Design review of an antibody Fv against a DUF3227 domain-containing protein

The target is a DUF3227 domain-containing protein from Candidatus Bathyarchaeota archaeon.

Target sequence: MTETEKLFNNILIEAIDEGLLILSESGREVVYSHLHNYYGLKKEDIPKNLATFLNCIRKIFGSGAFVIEKAIIKTLYKKLD

Starting Fv, numbered sequentially along each chain: VH: QVQLVQSGAEVKKPGSSVKVSCKASGGSISNDAISWVRQAPGQGLEWMGWIFINSGFANYAQKFQGRVIITADESSNTAYMELNSLKSEDTAVYYCAKVKYEDDDGDLDGYTAYIDIWGQGTMVTVSS VL: DIVLTQTPLSLPVSLGDQASISCRSSQSLQNSSGISYLHWYLQKPGQSPKLLIYKASTRFSGVPDRFSGSGSGTDFTLKISRVEAEDLGVYFCSQMTDLKPITFGAGTKLELK

Modelled complex:
Amino acid sequence: MTETEKLFNNILIEAIDEGLLILSESGREVVYSHLHNYYGLKKEDIPKNLATFLNCIRKIFGSGAFVIEKAIIKTLYKKLD
Amino acid sequence: QVQLVQSGAEVKKPGSSVKVSCKASGGSISNDAISWVRQAPGQGLEWMGWIFINSGFANYAQKFQGRVIITADESSNTAYMELNSLKSEDTAVYYCAKVKYEDDDGDLDGYTAYIDIWGQGTMVTVSS
Amino acid sequence: DIVLTQTPLSLPVSLGDQASISCRSSQSLQNSSGISYLHWYLQKPGQSPKLLIYKASTRFSGVPDRFSGSGSGTDFTLKISRVEAEDLGVYFCSQMTDLKPITFGAGTKLELK
């Protein structure tokens, strides 16, 4: 149970990390910096605070946020196959 | 209806910088991305970068990385593009352009992205 | 980067002719739902570009129905059924997939013979 949660959380973090690469490496780091500076969350905190992370993305990208959300979800499904 | 109005033409010397403004009127661009695209005389269109107005998050084409700075002032509904270390090949018309992102059908890959509004263009001439 | 190749680069016509412009992408622009992220713009002399067609075949608001777009994946066509004087200028195809760099074709100049 705890091992299963740790595995899923690691896969989710990987999917977020890779999905954000559509912004470039520097763009990804700006997102993580924004998350930390305005919401007090580190990358490791995202699985327990997913709604807050998605709100952060929506604040940064406005109408373009769903593009990033879809890239993350697509990467996640690929990893869970 | 939103219109994008750019600052006037500029004549610059090599090695200097230029900053072009792009002000929206007739509506807010806070929830939008603005791209900057240039066109050298007799040439095609070249994308330089974009900015999301409400966050100030910007990203640049690799060719311009380190020379271009794209910023926004959400309160004045204005985006800016600054190009540094100007060379004669930077002579071009510079356009700002509004990017529209829509979730076209709500599925995993279904979305629409296109440019719906262009500014009038700003001629920047770099001559020695 | 995704390269867009337009043909022809110059298209001389008489008014009333049918015109056809091709755009080929170095990569598929089609998503899993069948939507292709290929757009067409017209730049009239002395003007900024204006959107004509988005998603390969959808006419933008106010664009006459003599303009039609077709194709999917890597091969796209813009057709003008009867060329009018206001249609003269340079036509560009463009792609905007995800938040990746926007790219443009080199342009096709539609001009009178």
């Amino acid at each position: 149970m705890t091992e299963t949660e740790k595995l899923f959380n690691n896969i989710l973090i990987e999917a977020i990390d890779e999905g954000l690469l559509i912004l470039s490496e520097s763009g990804r780091e700006v997102v993580y910096s924004h998350l930390h500076n305005y919401y007090g969350l580190k990358k490791e905190d995202i699985p327990k605070n997913l709604a807050t992370f998605l709100n952060c993305i929506r604040k940064i990208f406005g109408s373009g946020a769903f593009v990033i959300e879809k890239a993350i979800i697509k990467t996640l499904y690929k990893k869970l196959d | 209806q939103v219109q994008l109005v750019q600052s006037g033409a500029e004549v610059k010397k090599p090695g200097s910088s230029v900053k072009v403004s792009c002000k929206a009127s007739g509506g807010s661009i806070s929830n939008d991305a603005i791209s900057w695209v240039r066109q050298a005389p007799g040439q095609g269109l070249e994308w330089m970068g974009w900015i999301f107005i409400n966050s100030g998050f910007a990203n640049y084409a690799q060719k311009f990385q380190g020379r271009v700075i794209i910023t926004a002032d959400e309160s004045s509904n204005t985006a800016y593009m600054e190009l540094n270390s100007l060379k004669s090949e930077d002579t071009a018309v510079y356009y700002c352009a509004k990017v529209k992102y829509e979730d076209d059908d709500g599925d995993l890959d279904g979305y629409t992205a296109y440019i719906d509004i262009w500014g009038q263009g700003t001629m920047v001439t770099v001559s020695s | 980067d995704i390269v867009l190749t337009q043909t022809p680069l110059s298209l001389p016509v008489s008014l009333g002719d049918q015109a056809s412009i091709s755009c080929r992408s170095s990569q598929s622009l089609q998503n899993s739902s069948g939507i292709s992220y290929l757009h067409w713009y017209l730049q009239k002399p002395g003007q900024s570009p204006k959107l004509l067609i988005y998603k390969a075949s959808t006419r933008f608001s106010g664009v006459p129905d003599r303009f039609s777009g077709s194709g999917s994946g890597t091969d796209f066509t813009l057709k003008i059924s009867r060329v009018e004087a206001e249609d003269l200028g340079v036509y560009f195809c463009s792609q905007m997939t995800d938040l990746k760099p926007i790219t443009f074709g080199a342009g096709t100049k539609l001009e009178l013979k």

Every structure and binding effect described here is a computational prediction, not a measurement.

Round 1 makes the replacements VH E102N and VH Y111R in CDR-H3. VH E102 grazes target F66, while VH Y111 rests on target F66 and V67. Predicted binding is weaker, and the starting design remains the incumbent. The variant has no reliable pose, but a charged arginine is plausibly a poor substitute for a ring on this nonpolar patch.

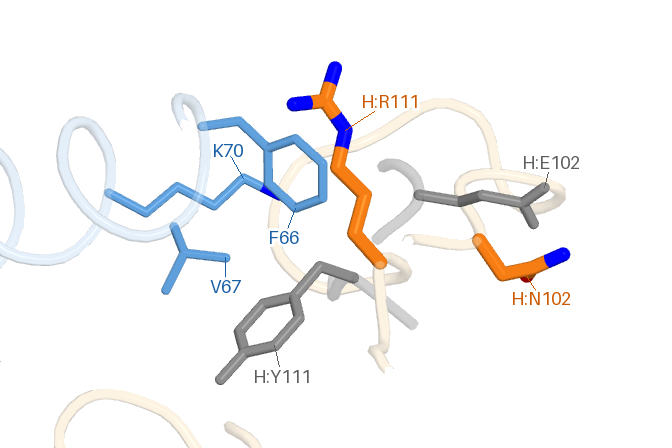
VH Y111R and E102N are overlaid on the earlier pose by target F66, V67 and K70, with old side chains gray, new ones orange and target residues blue. In every panel, a dashed line is a polar contact in that particular model; the text follows the consensus of the predictions, so the two can differ.

Round 2 tries VH G106E and VH D107M in the same loop. VH G106 has no lasting contact, and VH D107 hydrogen-bonds through its backbone to target K70. Predicted binding is essentially unchanged, so the incumbent stays. Methionine keeps that bond and the glutamate finds no partner, suggesting that neither side chain matters much.

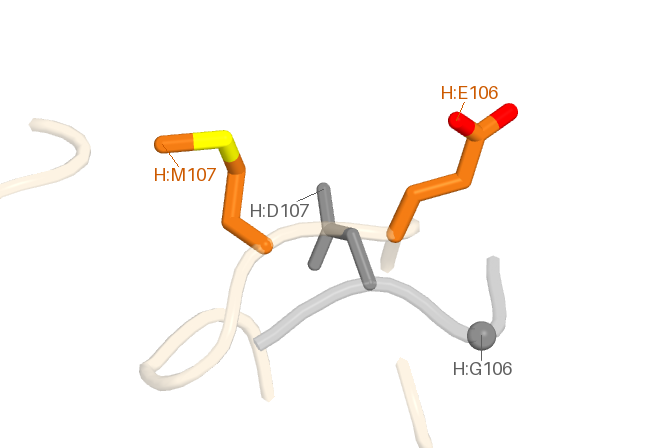
The close-up shows VH D107M and G106E, with no target residue near enough to draw.

Round 3 combines VH N31D, Y101M and D107N. The backbone of VH N31, in CDR-H1, bonds to target S63; VH Y101 covers target S63, G64, F66 and V67; and VH D107 has its backbone bond to target K70. The set is predicted to be tolerated, without displacing the incumbent. The aspartate adds packing on target G62 and S63 and a further bond to S63, the methionine holds only target F66, and the K70 bond survives. Gains and losses may cancel.

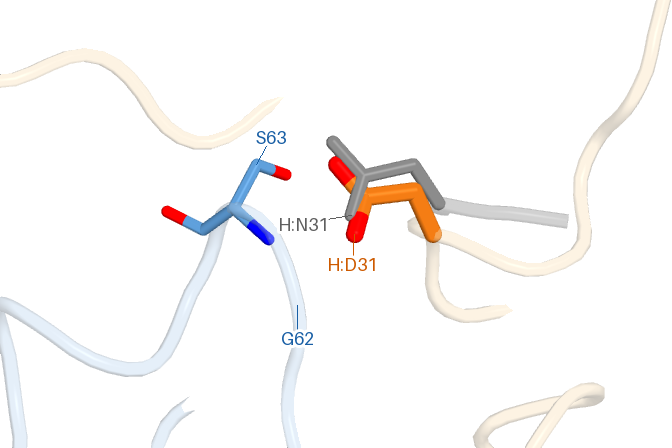
VH N31D is shown with target G62 and S63.

Round 4 brings VH F52H and VH F57N to CDR-H2. Both phenylalanines lie against target F61, and VH F57 also meets target G27, V30 and I60. The pair is computed to be highly unfavorable and is dropped. No dependable pose emerges, probably because polar side chains are costly to bury on this hydrophobic surface.

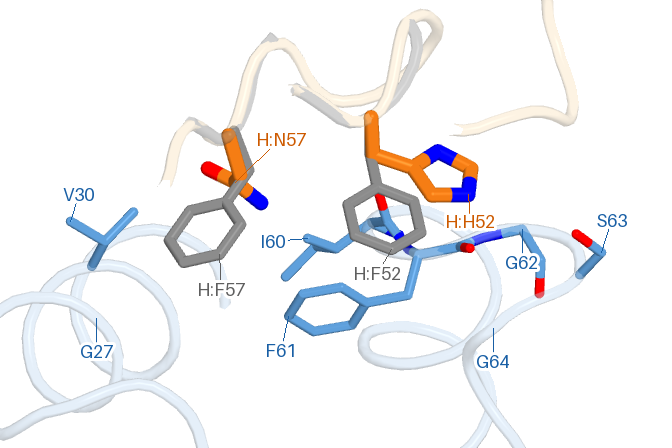
VH F57N and F52H are overlaid on the earlier pose near target V30, I60 and F61.

Round 5 tests VL D98G alone, at a CDR-L3 residue that only brushes target V67. It is predicted to strengthen binding, and the variant becomes the incumbent. Glycine is just as marginal a contact, though VH L108 now reaches target K74. Removing a charge beside a nonpolar patch, or freeing the loop backbone, could explain the gain.

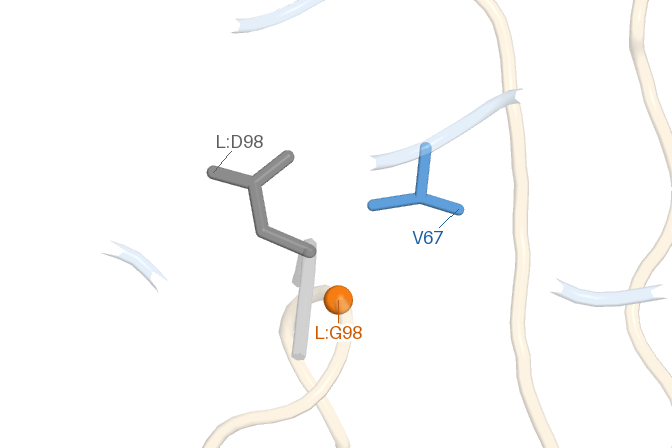
VL D98G appears beside target V67.

Round 6 changes the neighbor with VL T97I, where the threonine has no stable target contact. Predicted binding stays level, and the replacement is not kept. Isoleucine also stays clear of the target, and a new backbone bond from VH D104 to target K70 brings no evident benefit.

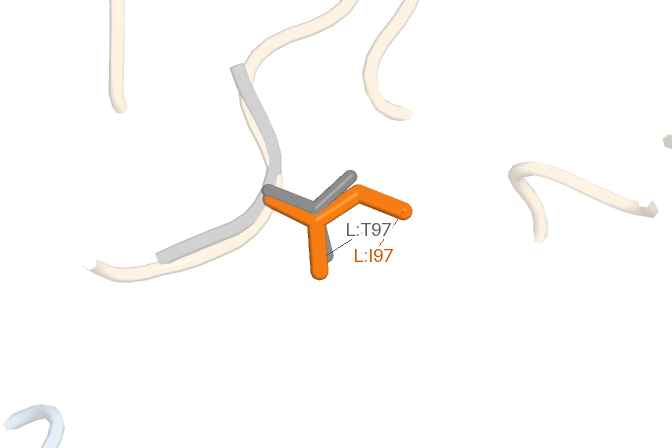
VL T97I is shown with no target residue in drawing range.

Round 7 makes VH Y101F, T112V and I115F. Of these CDR-H3 residues only VH Y101 engages the target, across S63, G64, F66 and V67. The combination is computed to be favorable and becomes the incumbent. Phenylalanine retains target S63, G64 and F66, while the other replacements make no steady contact. Shedding the hydroxyl or better supporting the loop may help, but the credit cannot be divided.

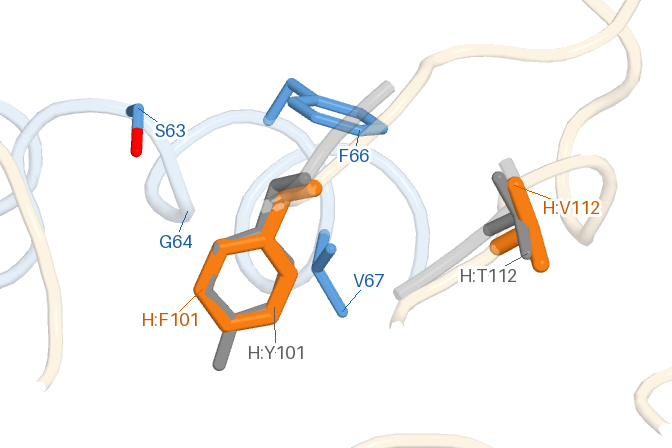
VH Y101F and T112V are shown with target S63, G64, F66 and V67.

Round 8 pairs VH F57V with VH Y111F. VH F57 now spans target L23, G27, V30, I60 and F61, and VH Y111 sits on target F66 and V67. Predicted binding is much weaker, and the incumbent stands. The new phenylalanine preserves the tyrosine's packing, whereas valine reaches only target V30. Valine's short reach is the likelier cause, though the lost hydroxyl could contribute.

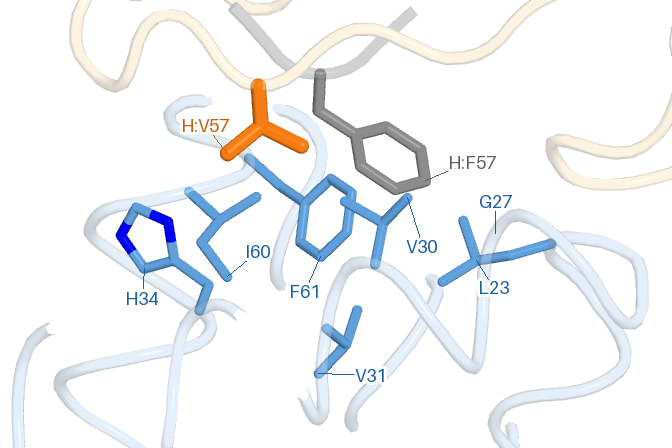
VH F57V is shown among target L23, G27, V30, I60 and F61.

Round 9 introduces VH Y111T and VL L99S, replacing the ring on target F66 and V67 and the leucine on target L23 and I68. This is predicted to be severely damaging and is discarded. The model cannot place the variant with confidence; small polar residues presumably leave both hydrophobic patches poorly covered.

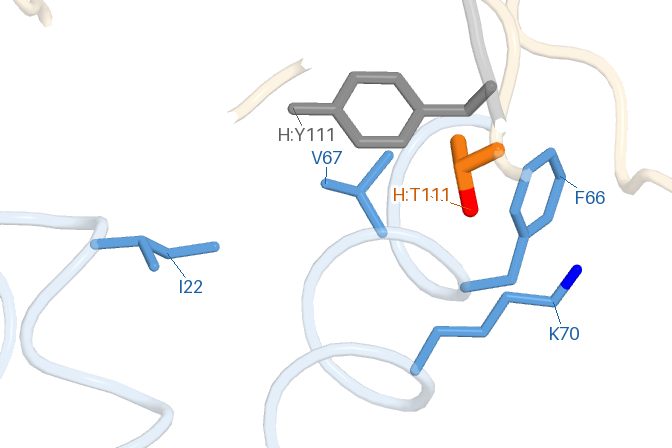
VH Y111T appears with target I22, F66, V67 and K70.

Round 10 tries VH N31Q and VH D103V. VH N31 touches target G62 and bonds to S63, while VH D103 leans on target F66 and forms a salt bridge with K70. Together they are predicted to weaken binding sharply, and neither is kept. The pose is uncertain, but valine cannot form the salt bridge, and glutamine may be too long for its site.

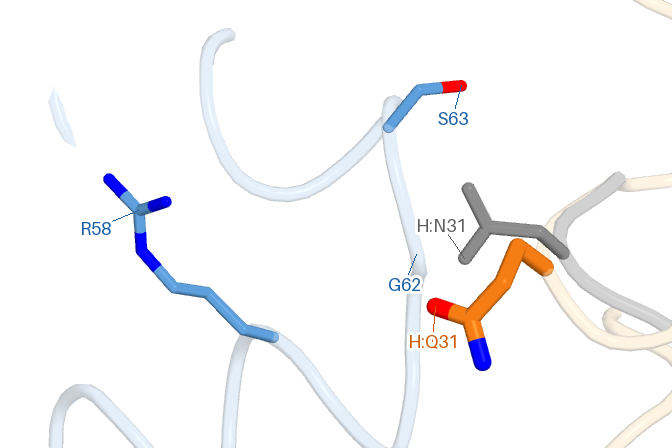
VH N31Q is shown with target R58, G62 and S63.

Round 11 combines VH N31Y, at the contact with target G62 and S63, and VH F52L, at the contact with target F61. The result is computed to be very unfavorable, leaving the incumbent in place. No trustworthy pose is found. Tyrosine may crowd the target loop, or leucine may fit F61 less well than a ring does.

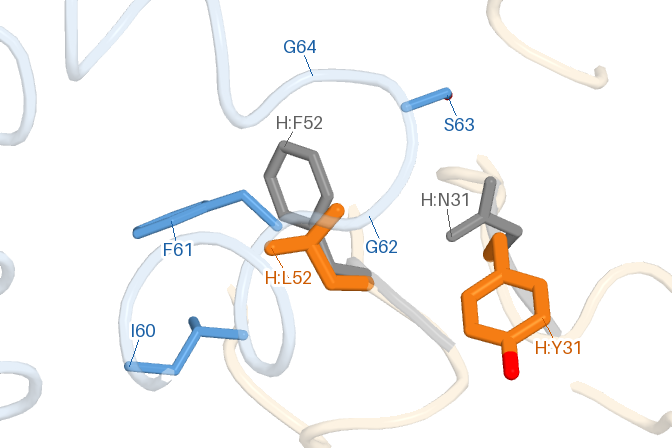
VH N31Y and F52L are overlaid on the earlier pose near target F61, G62 and S63.

Round 12 makes VH N31T and VH F101N, where the old residues meet target G62 and S63, and target S63, G64 and F66, respectively. Predicted binding is far weaker, and the pair is set aside. Without a settled pose the cause is unclear, but asparagine lacks the nonpolar bulk shared by tyrosine, methionine and phenylalanine at VH 101.

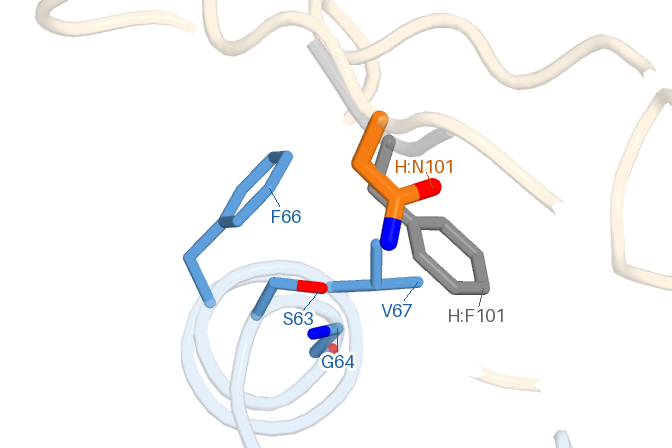
VH F101N is overlaid on the earlier pose by target S63, G64, F66 and V67.

Round 13 tests VH F57L with VH V99I. The phenylalanine covers target L23, G27, V30, I60 and F61; the CDR-H3 valine has no persistent contact. The pair is predicted to be strongly advantageous and becomes the incumbent. Leucine keeps target V30, I60 and F61 and trades L23 and G27 for V31 and H34, while the isoleucine stays off the target. VH W50 takes up target L23, and VL L99 gives up target I68 but gains a backbone bond with I22. Leucine, longer than valine and slimmer than phenylalanine, may let the interface seat better, although VH V99I could share the credit.

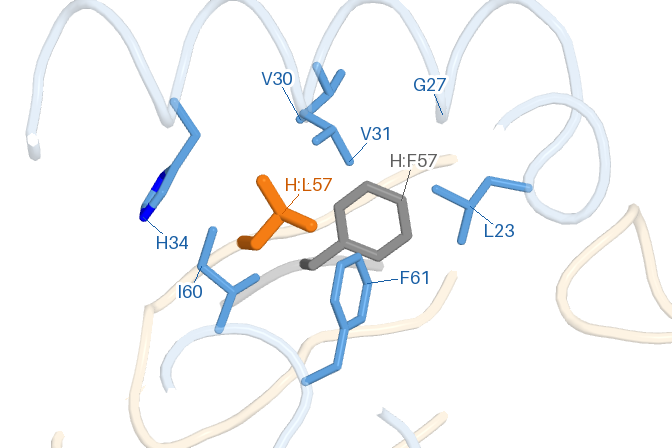
VH F57L is shown among target L23, V30, V31, H34, I60 and F61.

Round 14 joins VH K100R to VL T97I. The CDR-H3 lysine has no steady contact, and the threonine now skims target I22. Predicted binding is stronger, so both enter the incumbent. The new residues touch the target no more than the old, though VH N59 recovers a bond to the backbone of target L23. The effect seems indirect, and VL T97I's neutral showing on an earlier incumbent does not settle which replacement matters.

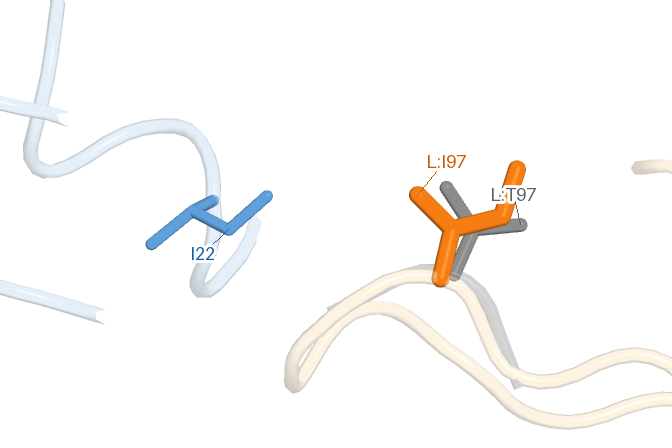
VL T97I appears beside target I22.

Round 15 applies VH F52S and VH F101Q to the ring on target F61 and the ring on target S63, G64, F66 and V67. The pair is computed to be markedly unfavorable and is not adopted. The variant lacks a convincing pose, consistent with these surfaces preferring nonpolar partners.

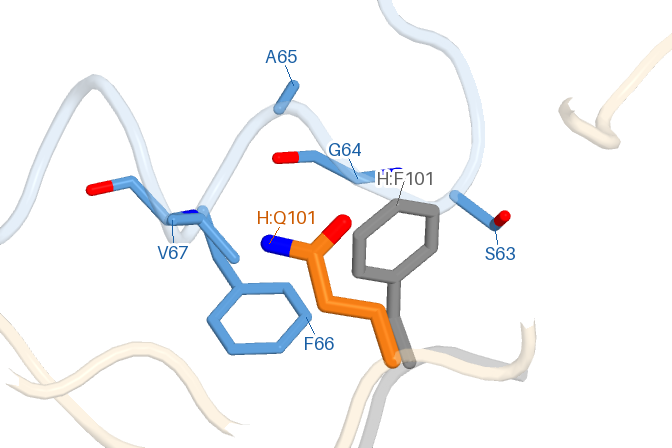
VH F101Q is overlaid on the earlier pose near target S63, G64, F66 and V67.

Round 16 makes VH N54D and VH D105I. The CDR-H2 asparagine hydrogen-bonds to the backbone of target K59, and VH D105 just reaches target K70. Both together are predicted to be tolerated, and the incumbent holds. The bond to K59 disappears, as expected when an amide donor is lost, and isoleucine remains peripheral. VH Y111 loses target I22, perhaps offset by new packing of VH N31 on target S63 and VH D109 on target K74.

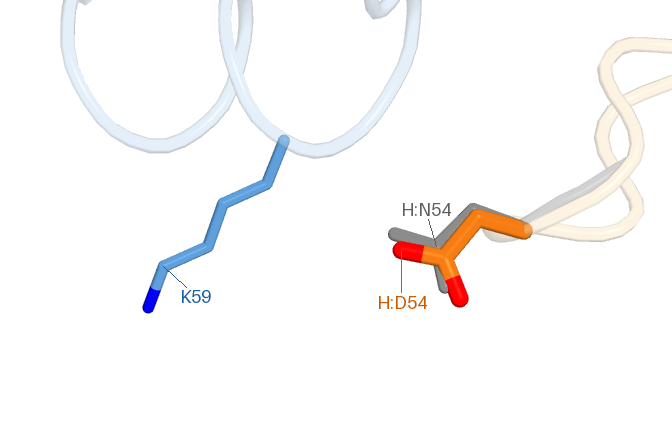
VH N54D is shown with target K59.

Round 17 repeats VH N54D, at the bond to target K59, alongside VH L108V, whose leucine lies on target I73, K74 and Y77. Predicted binding hardly moves, and the incumbent is retained. The K59 bond is lost again, and valine keeps target I73 and K74 but not Y77, so both lost contacts appear dispensable.

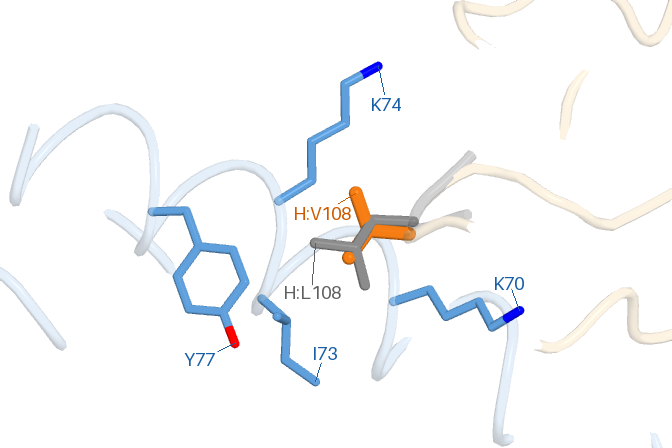
VH L108V is shown with target K70, I73, K74 and Y77.

Round 18 combines VH S55A, VH L108Y and VL G98L. The serine touches target I60 and bonds to its backbone, the leucine covers target I73, K74 and Y77, and the glycine sits at the fringe of target I22 and V67. The set is predicted to weaken binding greatly and is dropped. No firm pose is available to distinguish the lost hydroxyl from crowding by either larger residue.

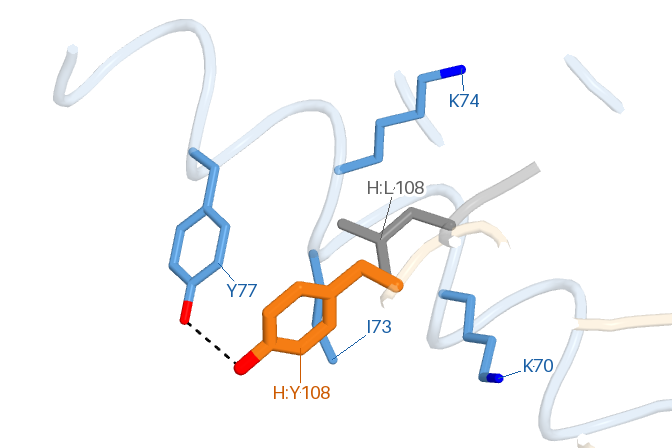
VH L108Y is shown with target K70, I73, K74 and Y77.

The best design is the incumbent from round 14, carrying VH F57L, V99I, K100R, Y101F, T112V and I115F with VL T97I and D98G. Its predicted binding is much stronger than that of the start, and its interface is modelled with confidence.

Final Fv: VH: QVQLVQSGAEVKKPGSSVKVSCKASGGSISNDAISWVRQAPGQGLEWMGWIFINSGLANYAQKFQGRVIITADESSNTAYMELNSLKSEDTAVYYCAKIRFEDDDGDLDGYVAYFDIWGQGTMVTVSS VL: DIVLTQTPLSLPVSLGDQASISCRSSQSLQNSSGISYLHWYLQKPGQSPKLLIYKASTRFSGVPDRFSGSGSGTDFTLKISRVEAEDLGVYFCSQMIGLKPITFGAGTKLELK

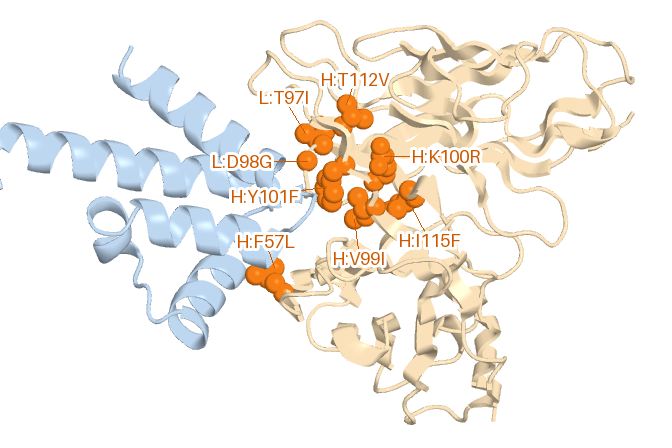
The final complex has the target in pale blue, the binder in pale orange and side chains that differ from the start as orange spheres.

The predictions favor nonpolar cover on this target's helices. Around target V30, I60 and F61, that means leucine at VH 57 and phenylalanine at VH 52. Target F66 and V67 suit aromatic rings at VH 101 and 111, with methionine tolerated at VH 101 in one combination. VH W50 and VL L99 cover target L23, glycine is preferred to aspartate at VL 98, and leucine or valine serves at VH 108.

Among polar contacts, the predictions favor keeping asparagine or aspartate at VH 31 by target S63, the VH S55 hydroxyl at target I60, and the VH D103 salt bridge to target K70. The best design also pairs VH D109 with target K74 and bonds the backbones of VL L99 and K100 to target I22. VH 54 and 105 to 107 look permissive. The changes to avoid are polar or undersized side chains on the hydrophobic patches, and added bulk at VH 31, VH 108 or VL 98, though these warnings all rest on replacements tested in combination.